User: The site on this bacterial NADPH-dependent FMN reductase-like domain-containing protein is largely loops, rich in glycine and serine, with charged and hydrophobic side chains nearby. How can a minibinder satisfy so many polar groups and still pack closely?

The target sequence is MSDRTLKVALISGSLRKGSFNTSLVQYVGRSLEGVEVDEISLADLDLPMFSEDLEAAGFPEKATELKQRMIAADVILIASPEYNGSISGALKNAIDWASRPRPDEEALACFKGKACGLLAASPGAIGGLRGLRHVRQILTQLQMVVVPQEFALGVAHEAFDDHGDLKDERAAGLAKGVGSSALAMAWALRGN

The starting binder, of 83 residues, is SDFFAQFDFDDEEREHIRDGFRQYMPEYADVPDEILDIILDGNPAEAGVSEDAIAFLAYLLYYGENSDDEDAYERILEFKRSR

Computed backbone of the complex, before any changes:
């Protein structure tokens, strides 16, 4: 066991109150013991649409905040809503800003060598599974260490109890397994 | 119709779809996977399942996999009730 607490960032790719993806990533975050959790709200950050003209005019303060919080994390857990078989615009925009180089940062500091676990939820049947493949591809290209465990939660409205916890023990185990696998990976990467 | 045929569902996607469909349509809980797979293979008319159930499955795949909140869930339930 390390002599410092691992930091886990939670990112929901949804801007929506009542998001199933937000509920799912929050649940997994609560299930991790002995970690420091940072829940990064894309809705609160309210990032402008990425543009190289905007970047050149002055790097947005909220994009800098996003990057600082991602850099500080040992683990990044992402719940990605699916739209049109792919990643949400909000999540992609956050990734685009976070990927931009900044003075005094290592290349790809928000991604390279960071352990990541992927989750998705939808009110449909597939639970956003198709979009997760696109998210994995994007993050792997940015050199993030995305663990092979992932979980797509279908019929999401039926899945949570009044406390926001998953009702089905198998689903709960799979979801928590993503978090614990990403945490185990982060621990292993520190030993290198 | 070609709606289902446009998708190339792999085994994992099919398992999720069958499970989610049965959760929303418990009267079909005992329908064999083979029958639901006829629909997912793009041959819904050959499955021997009601037109309303086929329409609901299409709605679940189209709209249900393009939403992320309880407003969307309520619309899915409303569609189901209308069938």

Reply: Polar groups that give up water need new partners at the right distance and angle, so both chemistry and shape matter. Every structure and binding outcome here is computed, and none is measured. Each step changes the binder and is compared with the best design so far.

User: The first step pairs F21L with E70F. Binder Phe21 grazes target Ala125, and binder Glu70 lightly touches Gly18, Phe20 and His157. What happens?

Reply: The pair is predicted to bind more weakly and is dropped. No reliable pose emerges, so neither the smaller side chain nor the added ring can be singled out.

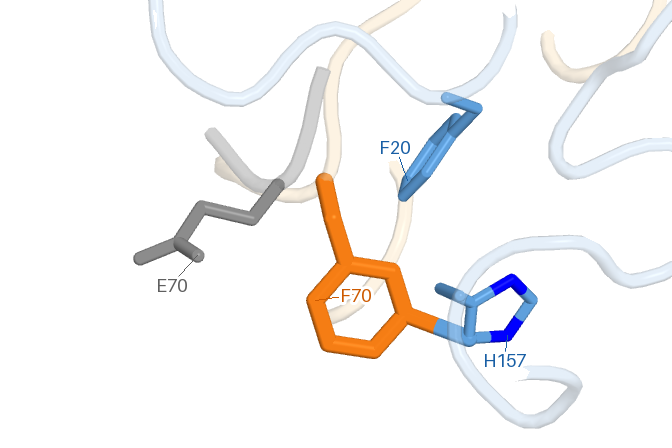
E70F is shown near target Phe20 and His157, with the old side chain gray, the new one orange and target residues blue. Only one of the repeated predictions is pictured each time, with dashes for its possible hydrogen bonds; the text follows the consensus of the predictions, so the two can differ.

User: What about E65L? Binder Glu65, in helix 3, hydrogen-bonds to target Ser122 and the backbone from Ala125 to Gly128, but lies near the like-charged Glu82.

Reply: The calculation strongly disfavors it, and the binder cannot be placed with confidence. Leucine removes the repulsion but cannot accept hydrogen bonds, which probably leaves the target loop unsatisfied. Glu65 stays.

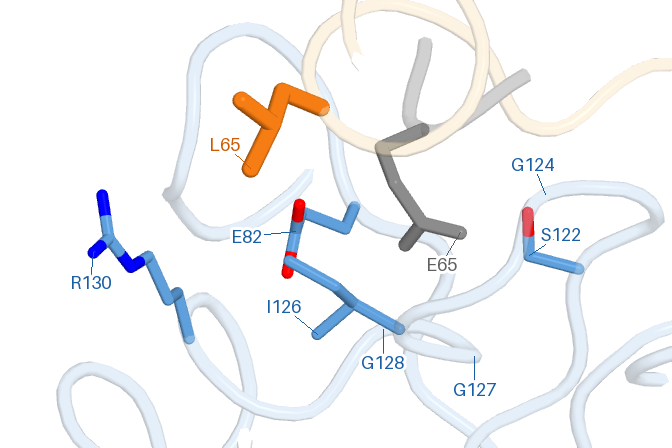
E65L is shown among target Glu82, Ser122, Ile126 and Gly127.

User: Next door, binder Asn66 rests against target Tyr83 and hydrogen-bonds to Asn84, including its backbone. How does N66R fare?

Reply: It is predicted to diminish binding, so Asn66 remains. The pose is uncertain, but arginine may be too long to reproduce the short amide's bonds.

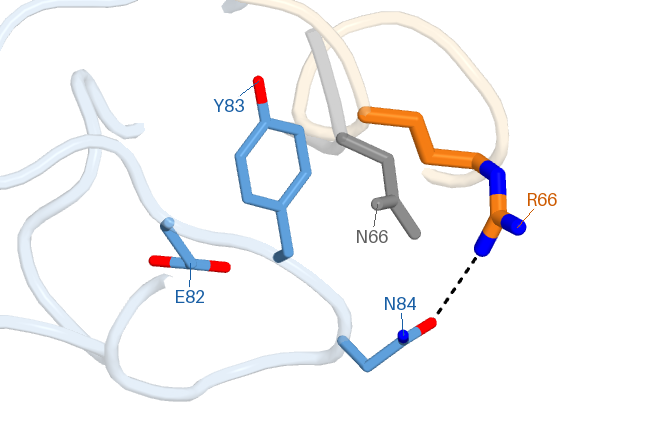
N66R is shown beside target Glu82, Tyr83 and Asn84.

User: And Y73W with I76T, in helix 4? Binder Tyr73 contacts target His157 and hydrogen-bonds to Glu158, while binder Ile76 leans on Pro123.

Reply: This variant is predicted to bind worse and is set aside, with no dependable pose. Losing the tyrosine hydroxyl or some hydrophobic cover for the proline could each be responsible.

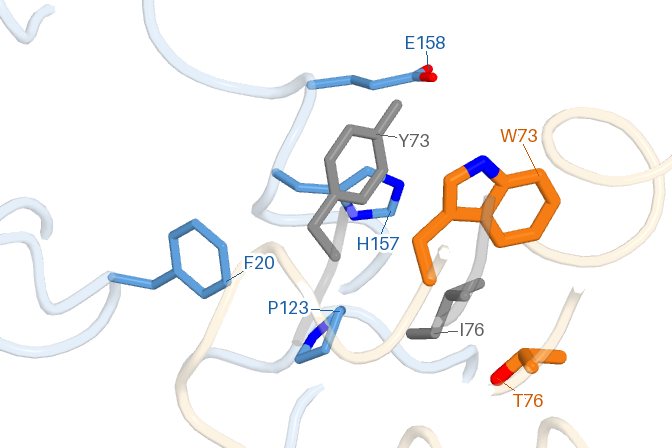
Y73W and I76T are shown with target Phe20, Pro123, His157 and Glu158.

User: What does E65V do, where the binder's glutamate bonds to target Ser122 and the loop after it?

Reply: Weaker binding is predicted, and it is not kept. The binder's position is unresolved, but valine, like leucine, offers those donors no side-chain partner.

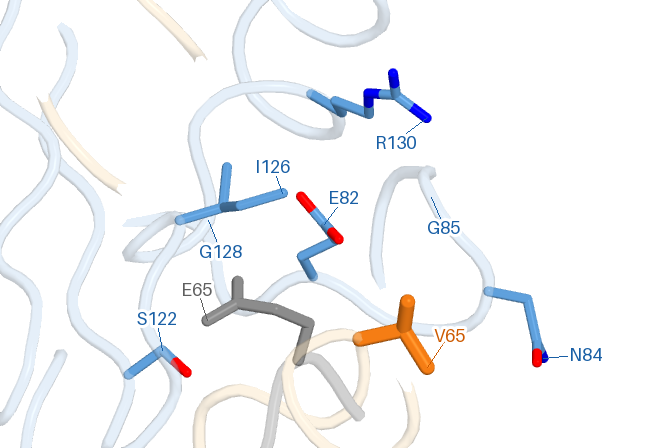
E65V is shown near target Glu82, Ser122, Ile126 and Gly128.

User: Binder Glu65 also packs against target Gly124 and Ile126. What about a ring there, with E65F?

Reply: It too is disfavored by the calculation and discarded, without a trustworthy pose. Extra hydrophobic surface apparently cannot make up for the carboxylate's hydrogen bonds.

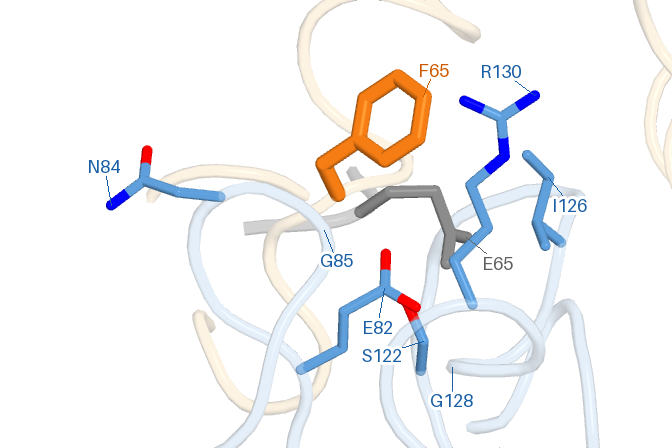
E65F is shown near target Glu82, Asn84, Ser122 and Ile126.

User: Binder Arg22, in helix 1, has no consistent contact with the target. What comes of R22K?

Reply: It is predicted to bind more tightly and becomes the best design so far. Lys22 makes no lasting contact either. Elsewhere, binder Asp68 gains a backbone-to-backbone hydrogen bond with target Phe20, but the contacts do not reveal how lysine would cause that.

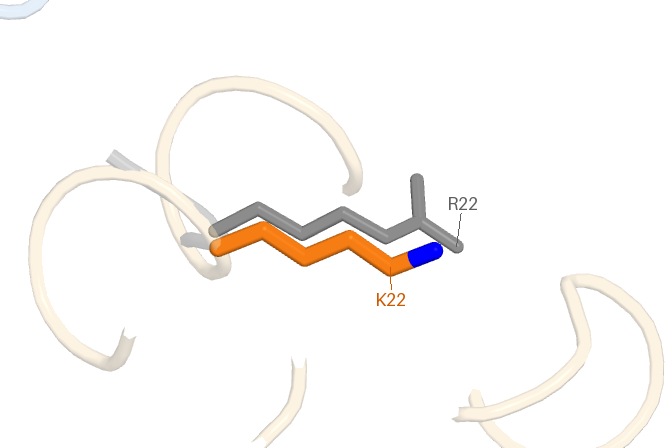
R22K is shown, with no target residue close enough to draw.

User: In this design, binder Glu70 lies against target Phe20 and His157. How does E70Q compare?

Reply: Predicted binding is about the same, so Glu70 is retained. Glutamine only brushes those residues, suggesting that neither the charge nor close packing matters much here.

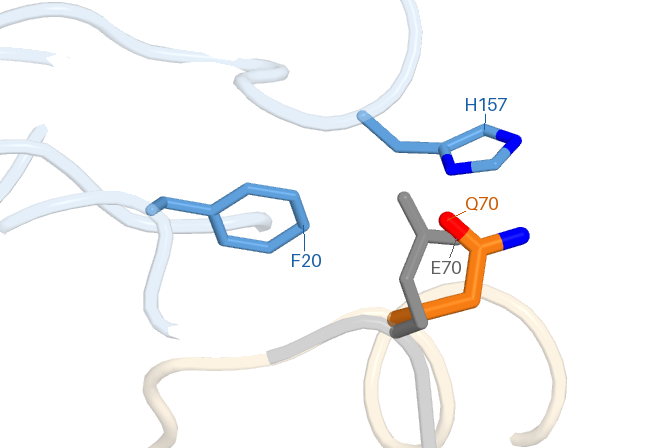
E70Q is shown beside target Phe20 and His157.

User: Consider D68H with I76L. Binder Asp68, in a loop, hydrogen-bonds to target Ser14, Ser19, Phe20 and Asn21 and touches Pro81. Binder Ile76 contacts Pro123.

Reply: The combination is predicted to bind much more weakly and is dropped. No credible pose is found. A bulky, largely neutral histidine could disrupt the aspartate's network, though this step cannot separate the replacements.

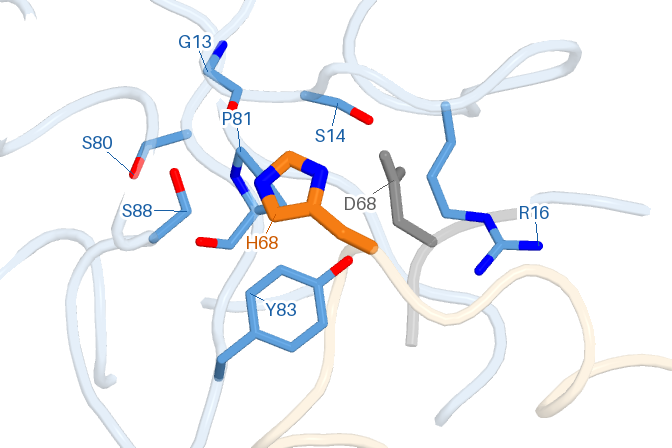
D68H is shown with the variant laid onto the earlier design's pose, near target Ser14, Arg16, Pro81 and Tyr83.

User: What about E65D? Binder Glu65 still bonds to target Ser122 and the backbone from Ala125 to Gly128, with Glu82 close by.

Reply: It is predicted to boost binding greatly and is carried forward alongside R22K. Asp65 keeps the bonds to Ser122 and the backbone from Ala125 to Gly127, adds packing against Ala125, and no longer sits close to Glu82. The Gly128 bond goes, as does binder Asn66's packing on target Asn84. The shorter side chain probably keeps a carboxylate on the loop's donors while easing repulsion.

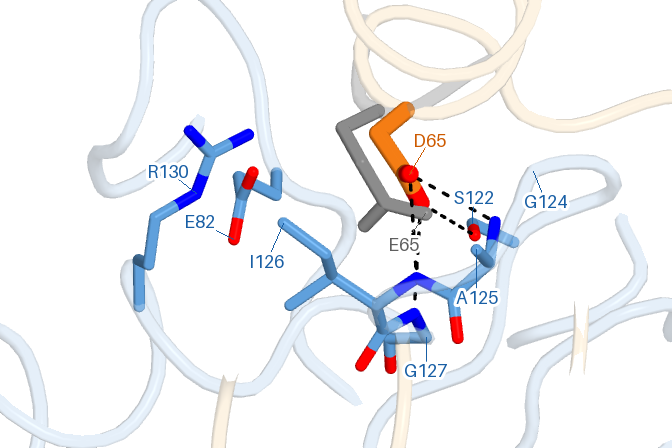
E65D is shown with target Glu82, Ser122 and the loop from Gly124 to Gly127.

User: Binder Tyr24 hydrogen-bonds to the backbone of target Pro123 and packs against Val155. How does Y24W do?

Reply: The prediction is essentially unchanged, and Tyr24 stays. Tryptophan keeps both interactions and reaches target His157. However, binder Ser67 loses contact with Pro123, Glu70 its packing on His157, and Tyr73 its bond to Glu158, so gains and losses may cancel.

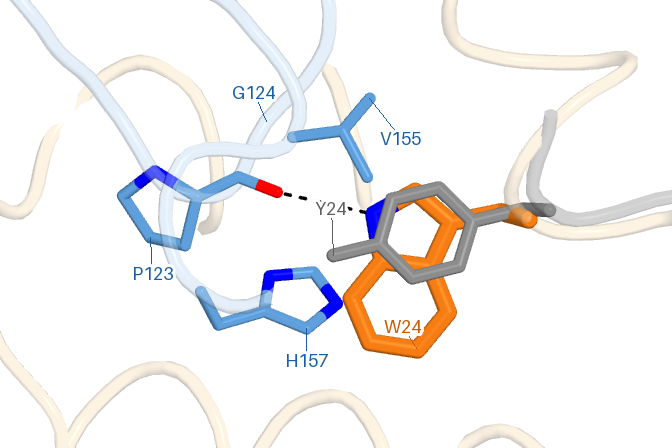
Y24W is shown with target Pro123, Gly124, Val155 and His157.

User: And E12W with D68Q? Binder Glu12 touches target Leu129 and forms a salt bridge with Arg133, close to Glu150. Binder Asp68 bonds to Ser14 and the stretch from Ser19 to Asn21.

Reply: Far worse binding is predicted, and neither is kept. The pose is unreliable. Both replacements remove a carboxylate that had partners, so either could account for the loss.

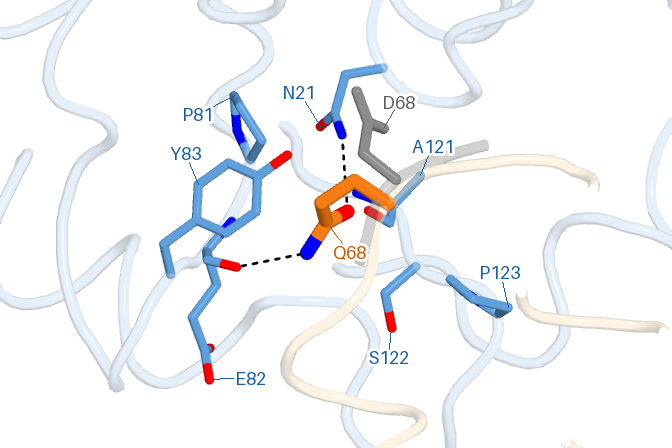
D68Q is shown near target Asn21, Pro81, Tyr83 and Pro123.

User: What happens with G64E and D65E together? Binder Gly64 makes a backbone hydrogen bond with target Gly124, and binder Asp65 bonds to Ser122 and the adjoining loop.

Reply: The pair is strongly disfavored by the calculation and left behind. Glu64 keeps the backbone bond and touches target Pro123, while Glu65 again approaches Glu82. Binder Tyr24 gains a bond to His157, but binder Asn66 and Tyr73 lose side-chain bonds to Asn84 and Glu158. Undoing E65D plausibly explains much of this, leaving the effect of G64E unknown.

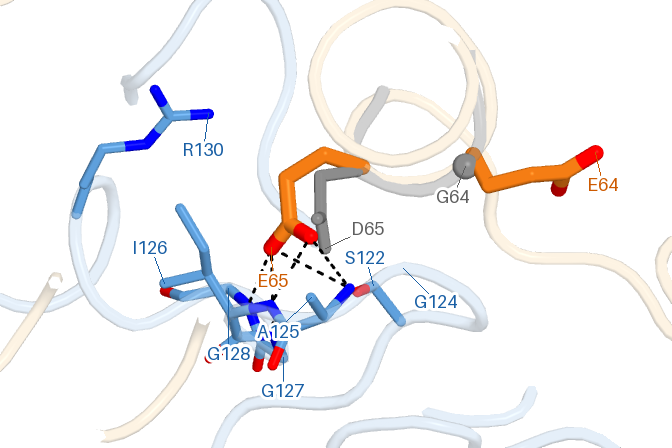
G64E and D65E are shown with target Ser122, Gly124 to Gly128, and Arg130.

User: How about D65V, where the binder's aspartate packs along target Gly124 to Ile126 and accepts the loop's hydrogen bonds?

Reply: It is predicted to diminish binding sharply, with no convincing pose, so Asp65 stays. Valine is similar in size, which suggests that a short side chain also needs the right polar groups.

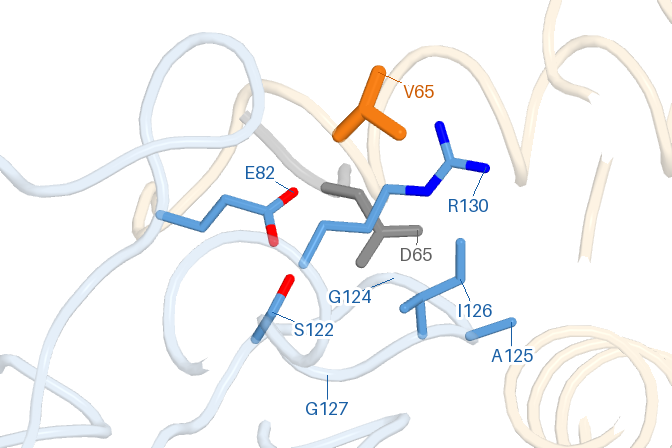
D65V is shown among target Glu82, Ser122, Ala125 and Ile126.

User: What if E70Q is combined with I76L? Binder Glu70 contacts target Phe20 and His157, and binder Ile76 contacts Pro123.

Reply: Predicted binding hardly moves, and the pair is not adopted. Gln70 keeps the Phe20 contact, and Leu76 still covers Pro123. Leucine's apparent tolerance points toward D68H as the trouble in its earlier pairing, although the background design differs.

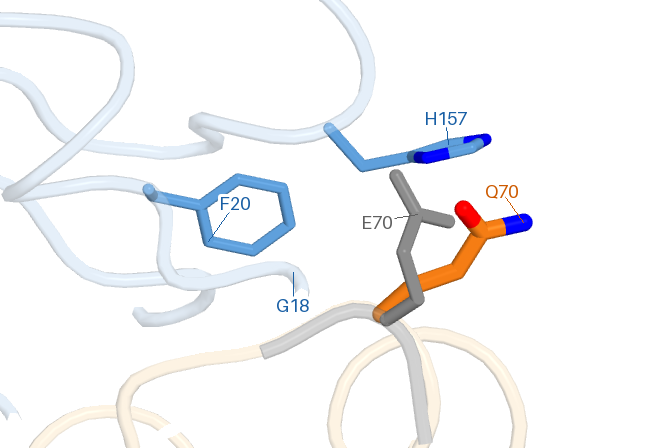
E70Q is shown near target Gly18, Phe20 and His157.

User: Then F7Y with L77M? Binder Phe7, in a loop, just grazes target Arg130, and binder Leu77, in helix 4, makes no regular target contact.

Reply: Together they are predicted to bind better, and both join the best design so far. Tyr7 still only skims Arg130, and Met77 has no stable contact. Binder Glu13, Glu70 and Tyr73 even lose packing against target Arg133, His157 and Glu158, respectively. The contacts do not explain the gain, and neither replacement can take sole credit.

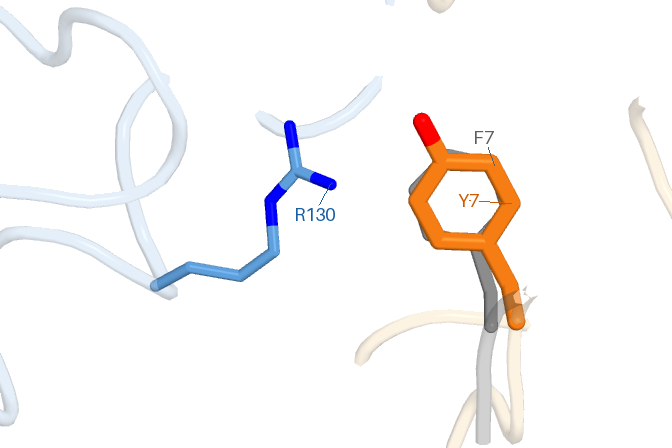
F7Y is shown near target Arg130.

User: Binder Gln23, in helix 1, rests on target Val155. What does Q23R do?

Reply: The calculation shows no clear preference, so Gln23 remains. Arginine also packs on Val155, while binder Glu70 and Tyr73 lose hydrogen bonds to target His157 and Glu158. Those bonds may contribute little.

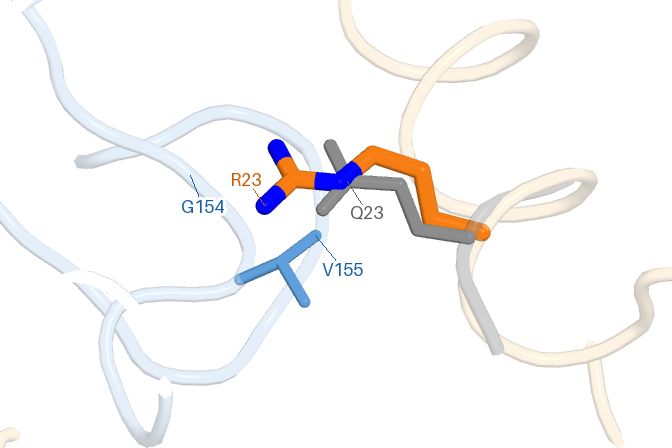
Q23R is shown beside target Gly154 and Val155.

User: And D68N? Binder Asp68 bonds to target Ser14, Ser19 and Asn21, and through its backbone to Phe20.

Reply: It is predicted to bind far more weakly and is not kept. Asn68 retains the serine and Phe20 bonds and adds one to target Tyr83, but loses Asn21. Binder Glu70 and Tyr73 also lose their hydrogen bonds. Since the shape barely changes, this pocket probably needs a charged acceptor, which also fits the histidine and glutamine variants.

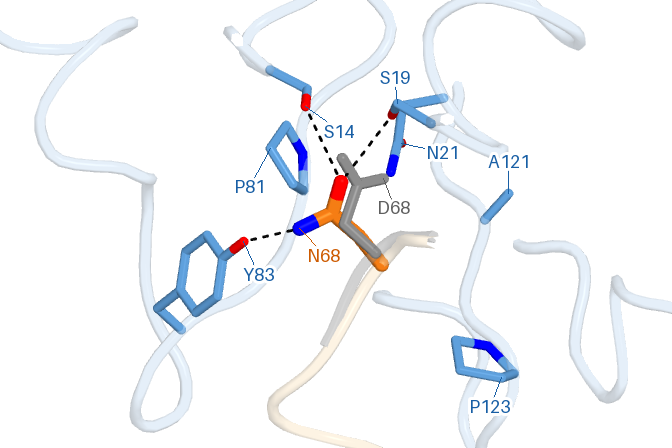
D68N is shown among target Ser14, Ser19, Asn21, Pro81 and Tyr83.

User: Which design comes out best overall?

Reply: The one carrying F7Y, R22K, E65D and L77M. It is predicted to bind much more tightly than the start, with a confidently modelled interface.

Its sequence is SDFFAQYDFDDEEREHIRDGFKQYMPEYADVPDEILDIILDGNPAEAGVSEDAIAFLAYLLYYGDNSDDEDAYERIMEFKRSR

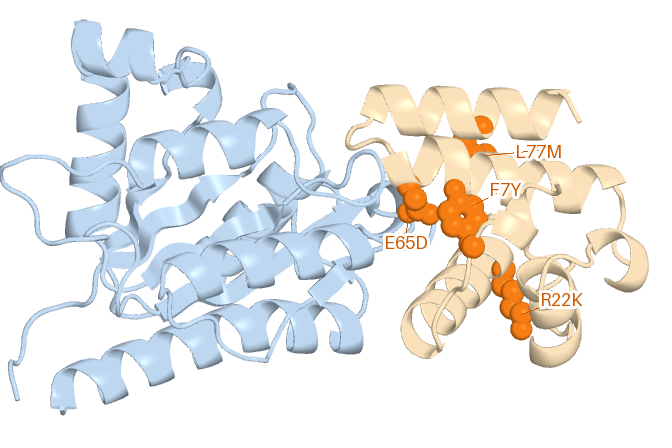
The final complex is shown with the target pale blue, the binder pale orange and the side chains that differ from the start as orange spheres.

User: What does this target want from a binder?

Reply: The predictions favor short carboxylates set into loops rich in hydrogen-bond donors. Binder Asp65 meets target Ser122 and the backbone from Ala125 to Gly127, while binder Asp68 meets Ser14, Ser19 and Asn21. Between them, Asn66 is preferred to arginine for bonding to target Asn84.

Around these anchors, binder His16, Ile17 and Leu61 cover target Ile126, and binder acids pair with target Arg16 and Arg133, though none of these is tested alone. Binder position 24 accepts tyrosine or tryptophan, position 76 appears to accept isoleucine or leucine, and positions 23 and 70 tolerate the polar alternatives tried.

The predictions argue against hydrophobic side chains at binder position 65, a longer acid there that approaches target Glu82, and giving up the charge at position 68, even for a side chain of nearly identical shape.